# Mutating a minibinder against the AbiEi antitoxin

This site on AbiEi, a bacterial transcriptional regulator and type IV antitoxin, mixes hydrophobic patches with acidic side chains, arginines and exposed backbone. A binder has to cover the nonpolar surface while accommodating the polar groups around it.

Target sequence: MEFRQLLDIVGEEPLFETGLLLSGDVDPGNMRRQLSRWTAAGKLYQLRRGLYTPAPPYQKVSPHPFLIANRLVRASYVSLQAALAHYGLIPEHVPAVTSVTTARPSRRETPLGRYEFRHIKAALLYGYCLLDLGRDQQAFVAAPEKALLDLVYLQPGGDAPAYLRGLRLQNLDRLDVDELRRMAKRAGGPKLQRAAANIAALAAQEAEEYEILSDCPS

Starting minibinder, 92 residues: MNIKGFYKYLDNISKEIKENKDDPEKLMEIYFALSRFNSRRLRKRFKAAISKSEKDEDGKKILEEFEKVIEQIDKLNKQLEFLLKEHQKKND

In silico complex, binder last:
């Protein structure tokens, strides 16, 4: 197979896996050697074993970093700081795309950025949704409420009011406090339920401060 | 992948969903695997392939078969979304 034929098969896909190419009468060993040669020549970016995207200038559609994260590690969703920053709930820009998974924790350096995967237990594998990223791309991302709970879960002392204030949470009117509490109760431990109560208190405080600043005294 | 390959793949996906309906980790993995096939991008690719052949009768028949494949993908996506959503409601 010539590289031009690969580009025609890939079309406008932001990413492709080796399995897409092996659906015909193709020798798997030969195909893997060709992919390796094209990667070494700088024509492809390899993001992990079996996952590729064309490198510039051949790339037609840039893969969104959250889509890349979902495809790097199965049964994962973007959460923690990357999800919180996406929703505007923290002021920081995060240097890596952060995800959670039931698989082993890992860090991955790729030509298209850094990706971190933290372990959560299977009982916490909920509270994510399929987020529209534009350009016909979608990814599993924690809801705002679950991104906070995942962060608290993974942080020793994460339910403490001092820790939560130190996050400098913003735009807390975007949280569904009832949903936050339901998710925390489902997790089954007092830590996340204390965190949900403390976060709800911060949201109420922010709402009162907004009312004071925006209302003129009559 | 050709039409016959898509039907075989989707049949296997349908079986895996049925066998794993009570396993949210497995259902999430199946959903990620199936989500690689975006219906809008697939429809666009199928139409482009048929236009290159420029055959009226054969082209219409092939397009009808591809539309059936896309319909099955959408059906399986909806089934997975429903099952995953139901598992997220458990323990309320």
């Amino acid at each position: 197979m010539e590289f031009r034929q690969l580009l025609d098969i890939v079309g406008e896909e932001p990413l492709f896996e080796t399995g897409l190419l092996l659906s015909g009468d193709v020798d798997p060993g030969n195909m893997r050697r060709q992919l390796s040669r094209w990667t070494a020549a700088g024509k492809l970016y390899q993001l992990r074993r079996g996952l590729y995207t064309p490198a510039p200038p051949y790339q037609k559609v840039s893969p969104h970093p959250f889509l890349i994260a979902n495809r790097l590690v199965r049964a994962s969703y973007v959460s923690l700081q990357a999800a919180l920053a996406h929703y505007g709930l923290i002021p920081e820009h995060v240097p890596a795309v952060t995800s959670v998974t039931t698989a082993r924790p890992s860090r991955r350096e790729t030509p298209l950025g850094r990706y971190e995967f933290r372990h959560i237990k299977a009982a916490l594998l909920y509270g994510y949704c399929l987020l529209d990223l534009g350009r016909d791309q979608q990814a599993f991302v924690a809801a705002p409420e679950k991104a906070l709970l995942d962060l608290v879960y993974l942080q020793p002392g994460g339910d403490a009011p001092a820790y939560l204030r130190g996050l400098r949470l913003q735009n807390l009117d975007r949280l569904d406090v009832d949903e936050l509490r339901r998710m925390a109760k489902r997790a089954g431990g007092p830590k996340l339920q204390r965190a949900a109560a403390n976060i709800a208190a911060l949201a109420a405080q922010e709402a009162e401060e907004y009312e004071i600043l925006s209302d003129c005294p009559s | 992948m050709n039409i016959k390959g898509f039907y075989k793949y989707l049949d296997n996906i349908s079986k895996e969903i049925k066998e794993n309906k009570d396993d949210p980790e497995k259902l999430m993995e199946i959903y990620f695997a199936l989500s690689r096939f975006n219906s809008r991008r697939l429809r666009k690719r199928f139409k482009a392939a048929i236009s290159k052949s420029e055959k009226d009768e054969d082209g219409k028949k092939i397009l009808e078969e591809f539309e059936k494949v896309i319909e099955q993908i959408d059906k399986l996506n909806k089934q997975l979304e429903f099952l995953l959503k139901e598992h997220q409601k458990k323990n309320d």

All structures here, and all gains, losses and ties, are computed rather than measured. Each mutant is compared with the parent sequence, the best design so far, and only improvements are carried forward.

## 1. H87->R

Binder H87, in helix 4, hydrogen-bonds through its backbone to target R186. With arginine here, the predicted interface is worse than that of the parent sequence. The hydrogen bond disappears and the new positive charge sits near target R186, so repulsion is a likely cause.

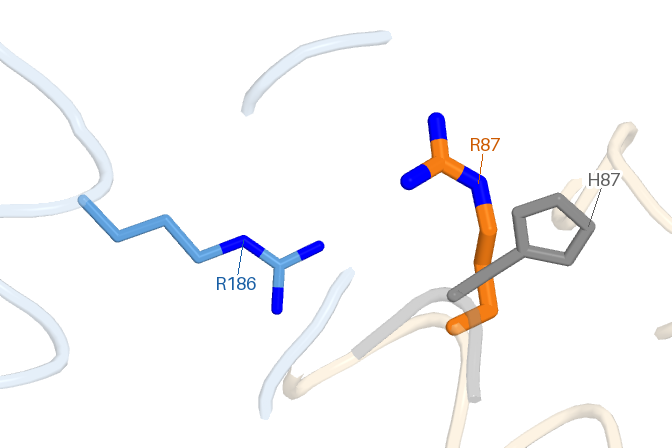
H87->R beside target R186, with the old side chain gray, the new one orange and the target blue. These views use one predicted model apiece and draw its polar contacts as dashes; the text goes by what most predictions agree on, which may be fewer bonds.

## 2. R41->L

In helix 3, binder R41 forms a salt bridge with target E13 and a hydrogen bond to the backbone of target D136. In the modelled complex, the leucine mutant binds about as favorably as the parent sequence. The pose shifts and leucine rests against target V10, E13 and L20, perhaps trading polar contacts for packing of similar worth.

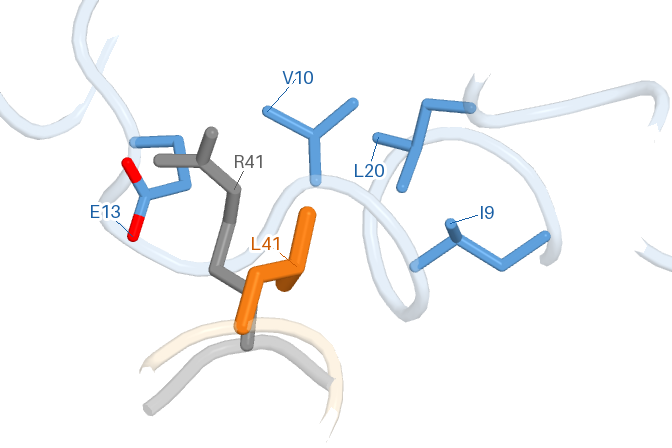
R41->L near target I9, V10, E13 and L20, with the old binder overlaid on the new pose.

## 3. R40->A

Binder R40, also in helix 3, makes a salt bridge with target D136. With alanine, interaction with the target is expected to be essentially unaffected. Alanine only grazes that aspartate, suggesting that the bridge is dispensable or that a new one, between binder D92 and target R182, compensates.

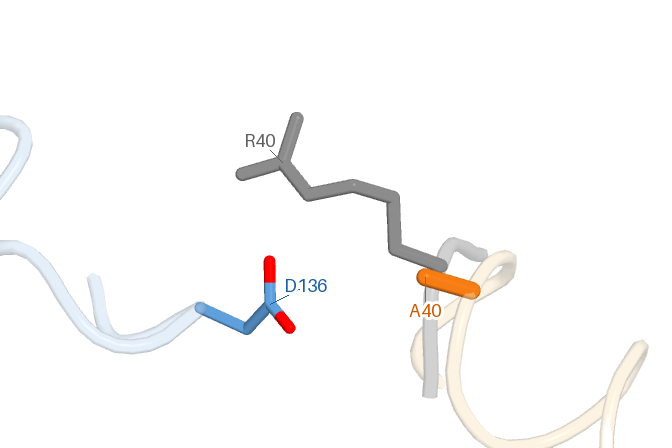
R40->A beside target D136.

## 4. F32->W

Binder F32, in helix 2, lies against target N70, R74, A75, S76 and F140. The computed call for tryptophan is far better, and this mutant becomes the parent sequence.

The indole keeps target N70 and F140 and reaches target L67 and R71 in place of the loop residues. Its larger ring probably fills this partly hydrophobic surface more fully. Binder E25 also gains a salt bridge with target R74, and binder P24 meets target L125.

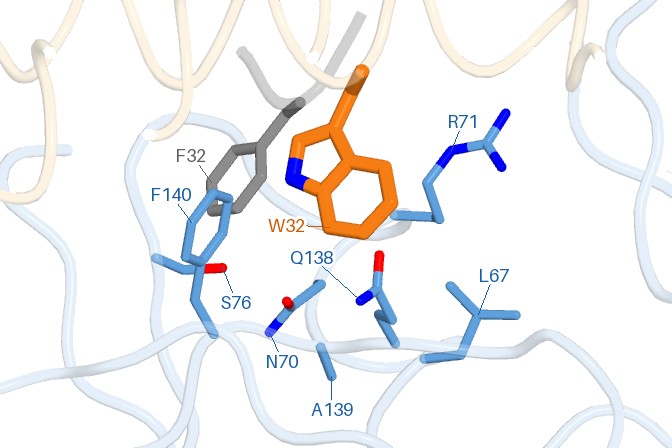
F32->W among target L67, N70, R71, S76 and F140.

## 5. E25->P

Besides pairing with target R74, binder E25 in helix 2 hydrogen-bonds to target T102 and touches target A75 and L125. Proline is predicted to be neutral for binding. It loses the polar bonds but still meets target T102 and L125. Proline is often tolerated near the start of a helix, which may apply here.

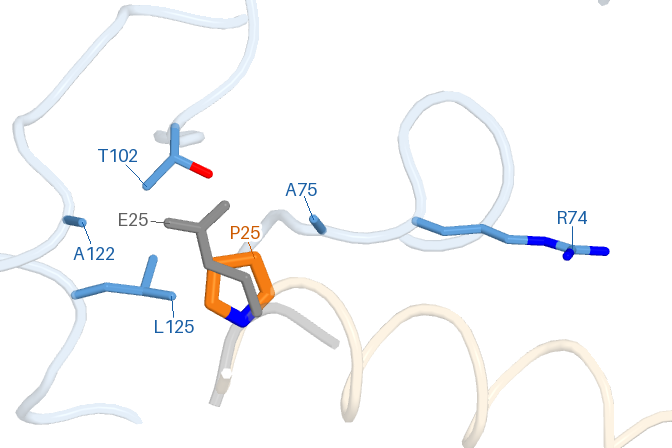
E25->P near target R74, A75, T102 and L125.

## 6. R36->E

This mutation reverses the charge of binder R36, in helix 2, which pairs with target E17. The predicted interface is about equal to that of the parent sequence. Glutamate bridges to target R71 and hydrogen-bonds to the backbone of target E17, but lies near the latter's negative charge. These effects plausibly cancel.

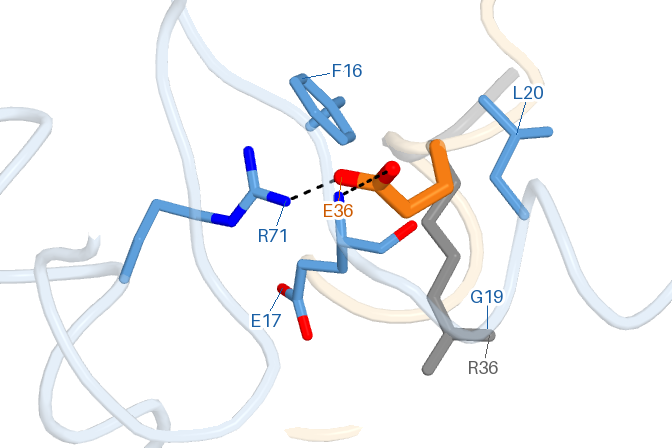
R36->E near target E17, L20 and R71.

## 7. D92->E

The binder's last residue, D92, has no lasting contact with the target. The glutamate mutant is modelled to bind about as well as the parent sequence. It merely brushes target R186, probably too loosely for the opposite charges to matter.

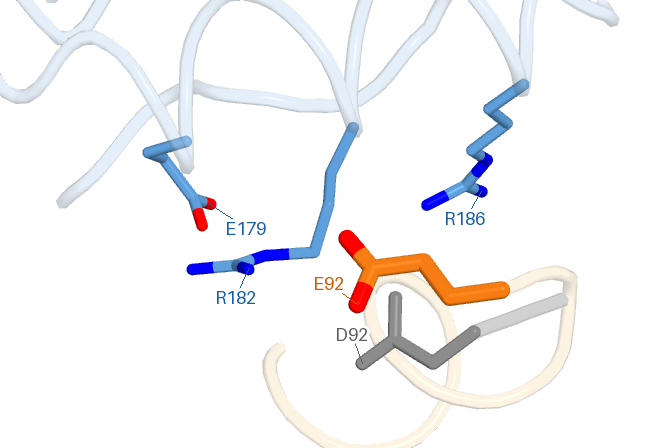
D92->E with target E179, R182 and R186.

## 8. E81->K

Binder E81, in helix 4, leans on target L130. With lysine, binding is expected to stay much the same. Lysine touches the same leucine, suggesting that this contact uses the hydrocarbon stem both side chains share, whatever the charge at the tip.

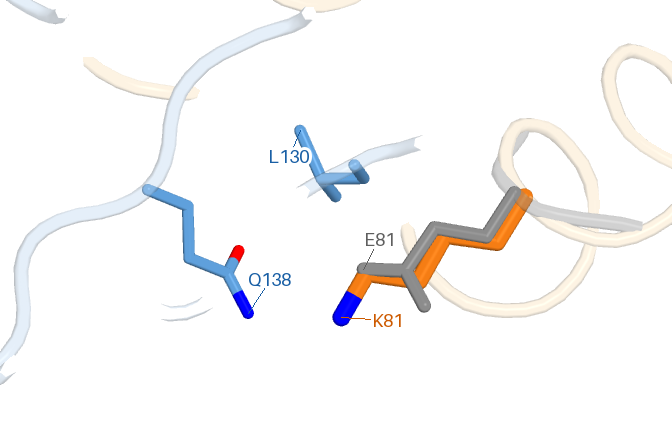
E81->K beside target L130 and Q138.

## 9. P24->R

Binder P24 sits early in helix 2, against target L125. For arginine, the predicted verdict is worse than the parent sequence. The leucine contact gives way to a close approach to target R186, and binder E25 loses its salt bridge. Repulsion seems the likeliest cause, since E25->P sheds those same contacts without penalty.

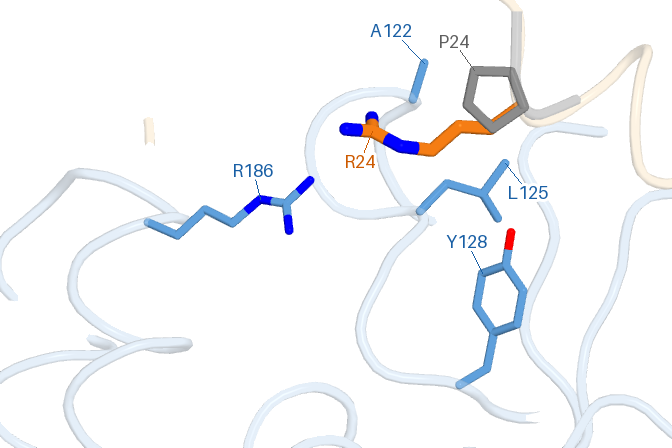
P24->R with target L125, Y128 and R186.

## 10. K90->Q

In the binder's tail, the backbone of K90 hydrogen-bonds to target R186. Applied here, glutamine is predicted to be neutral for binding. It makes no persistent contact, so that hydrogen bond appears to contribute little.

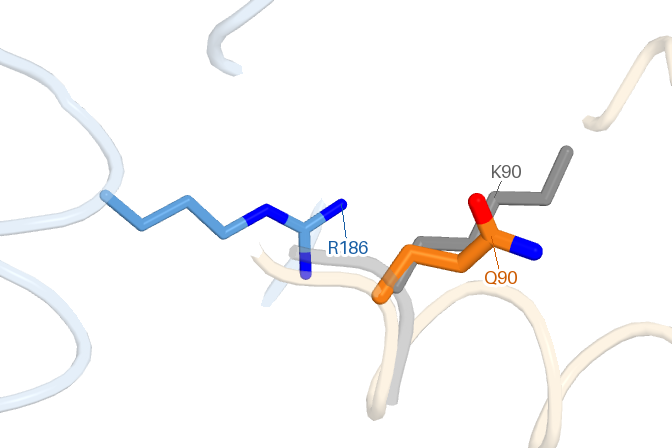
K90->Q with target R186.

## 11. Q88->V

Binder Q88, in helix 4, touches target Y126 and hydrogen-bonds to the backbone of target G127 and Y128, while its own backbone bonds to target R186. With valine, the computed interface is worse than that of the parent sequence. Valine scarcely reaches target Y128. Its short, nonpolar side chain cannot replace the amide's hydrogen bonds, which probably explains the loss.

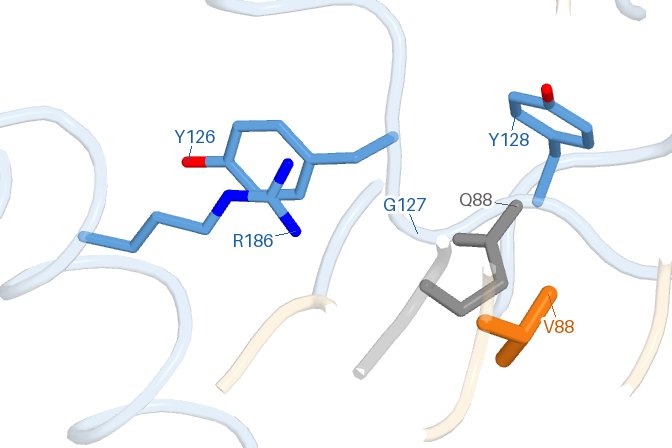
Q88->V near target Y126, G127, Y128 and R186.

## 12. K90->R

This mutation keeps the positive charge of binder K90, whose backbone bonds to target R186. In the model, the mutant binds about as favorably as the parent sequence. Arginine only skims that residue, perhaps because the tail leaves like charges room to separate.

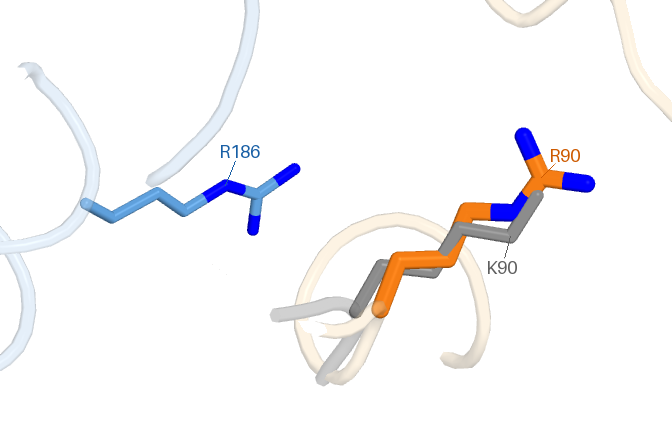
K90->R with target R186.

## 13. K90->E

Binder K90, with the same backbone bond, now takes the opposite charge. Interaction with the target is predicted to be largely unchanged. Glutamate finds no stable partner, not even target R186. With positive, neutral and negative side chains faring alike, this position seems peripheral.

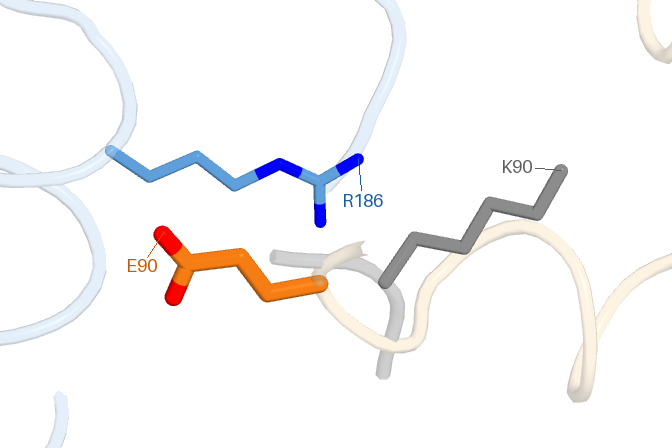
K90->E with target R186.

## 14. R41->A

Binder R41 still pairs with target E13 and bonds to the backbone of target D136. The computed call for alanine is better, and this mutant becomes the parent sequence.

Alanine nestles against target E13 and L20. Elsewhere, binder M1 gains a backbone hydrogen bond with target G24, and binder F6 meets target S23. Removing the charge seems insufficient as an explanation, because leucine was neutral. A small side chain may let the binder settle closer, although leucine was tested before F32->W, so the comparison is imperfect.

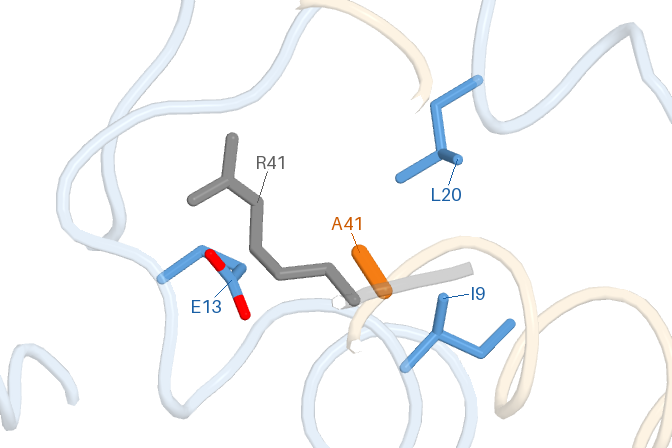
R41->A near target I9, E13 and L20, with the old binder overlaid on the new pose.

## 15. M1->F

Binder M1 rests on target S23 and forms backbone-to-backbone hydrogen bonds with target L22 and G24. Phenylalanine is predicted to be detrimental to binding. It makes only glancing contact with target S23, G24 and D25, while binder F37, K44 and R45 lose packing against target L20, I9 and L21, respectively. The rigid ring may prevent the close approach that backbone pairing needs.

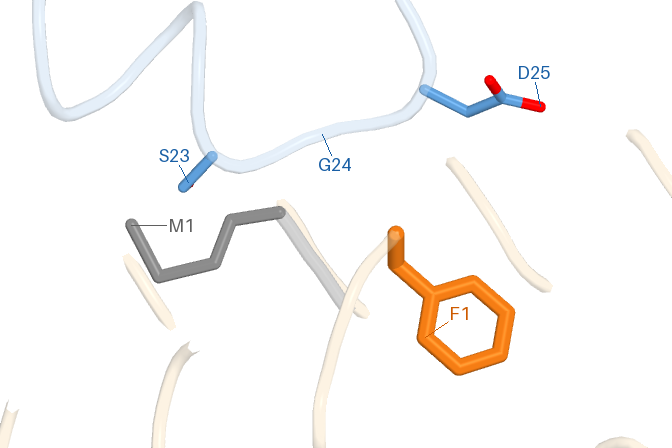
M1->F near target S23, G24 and D25, with the old binder overlaid on the new pose.

## What this target wants

The best design combines F32->W and R41->A and is predicted to bind far better than the starting sequence, with a confidently modelled interface.

Final sequence: MNIKGFYKYLDNISKEIKENKDDPEKLMEIYWALSRFNSRALRKRFKAAISKSEKDEDGKKILEEFEKVIEQIDKLNKQLEFLLKEHQKKND

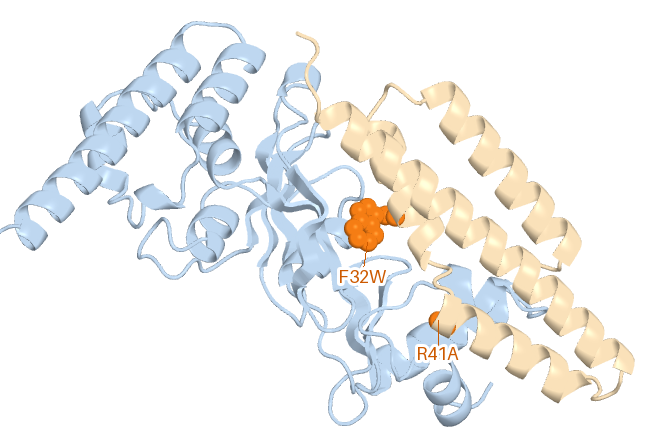
The final complex, with the target pale blue, the binder pale orange and the mutated side chains W32 and A41 as orange spheres.

The predictions favor a large aromatic at binder position 32, where tryptophan meets target L67, N70, R71, R74 and F140. Binder M28, Y31 and L84 also surround that phenylalanine, though their roles are untested. At binder position 41, they favor a small side chain, alanine, against target E13 and L20. They also favor keeping binder Q88 and M1, which hydrogen-bond to the target's backbone.

Charge changes at binder positions 25, 36, 40, 81 and 90 make little predicted difference, even where a salt bridge is lost. The changes the predictions disfavor are valine at binder position 88, phenylalanine at position 1, and arginine at position 24 or 87, where its charge approaches target R186.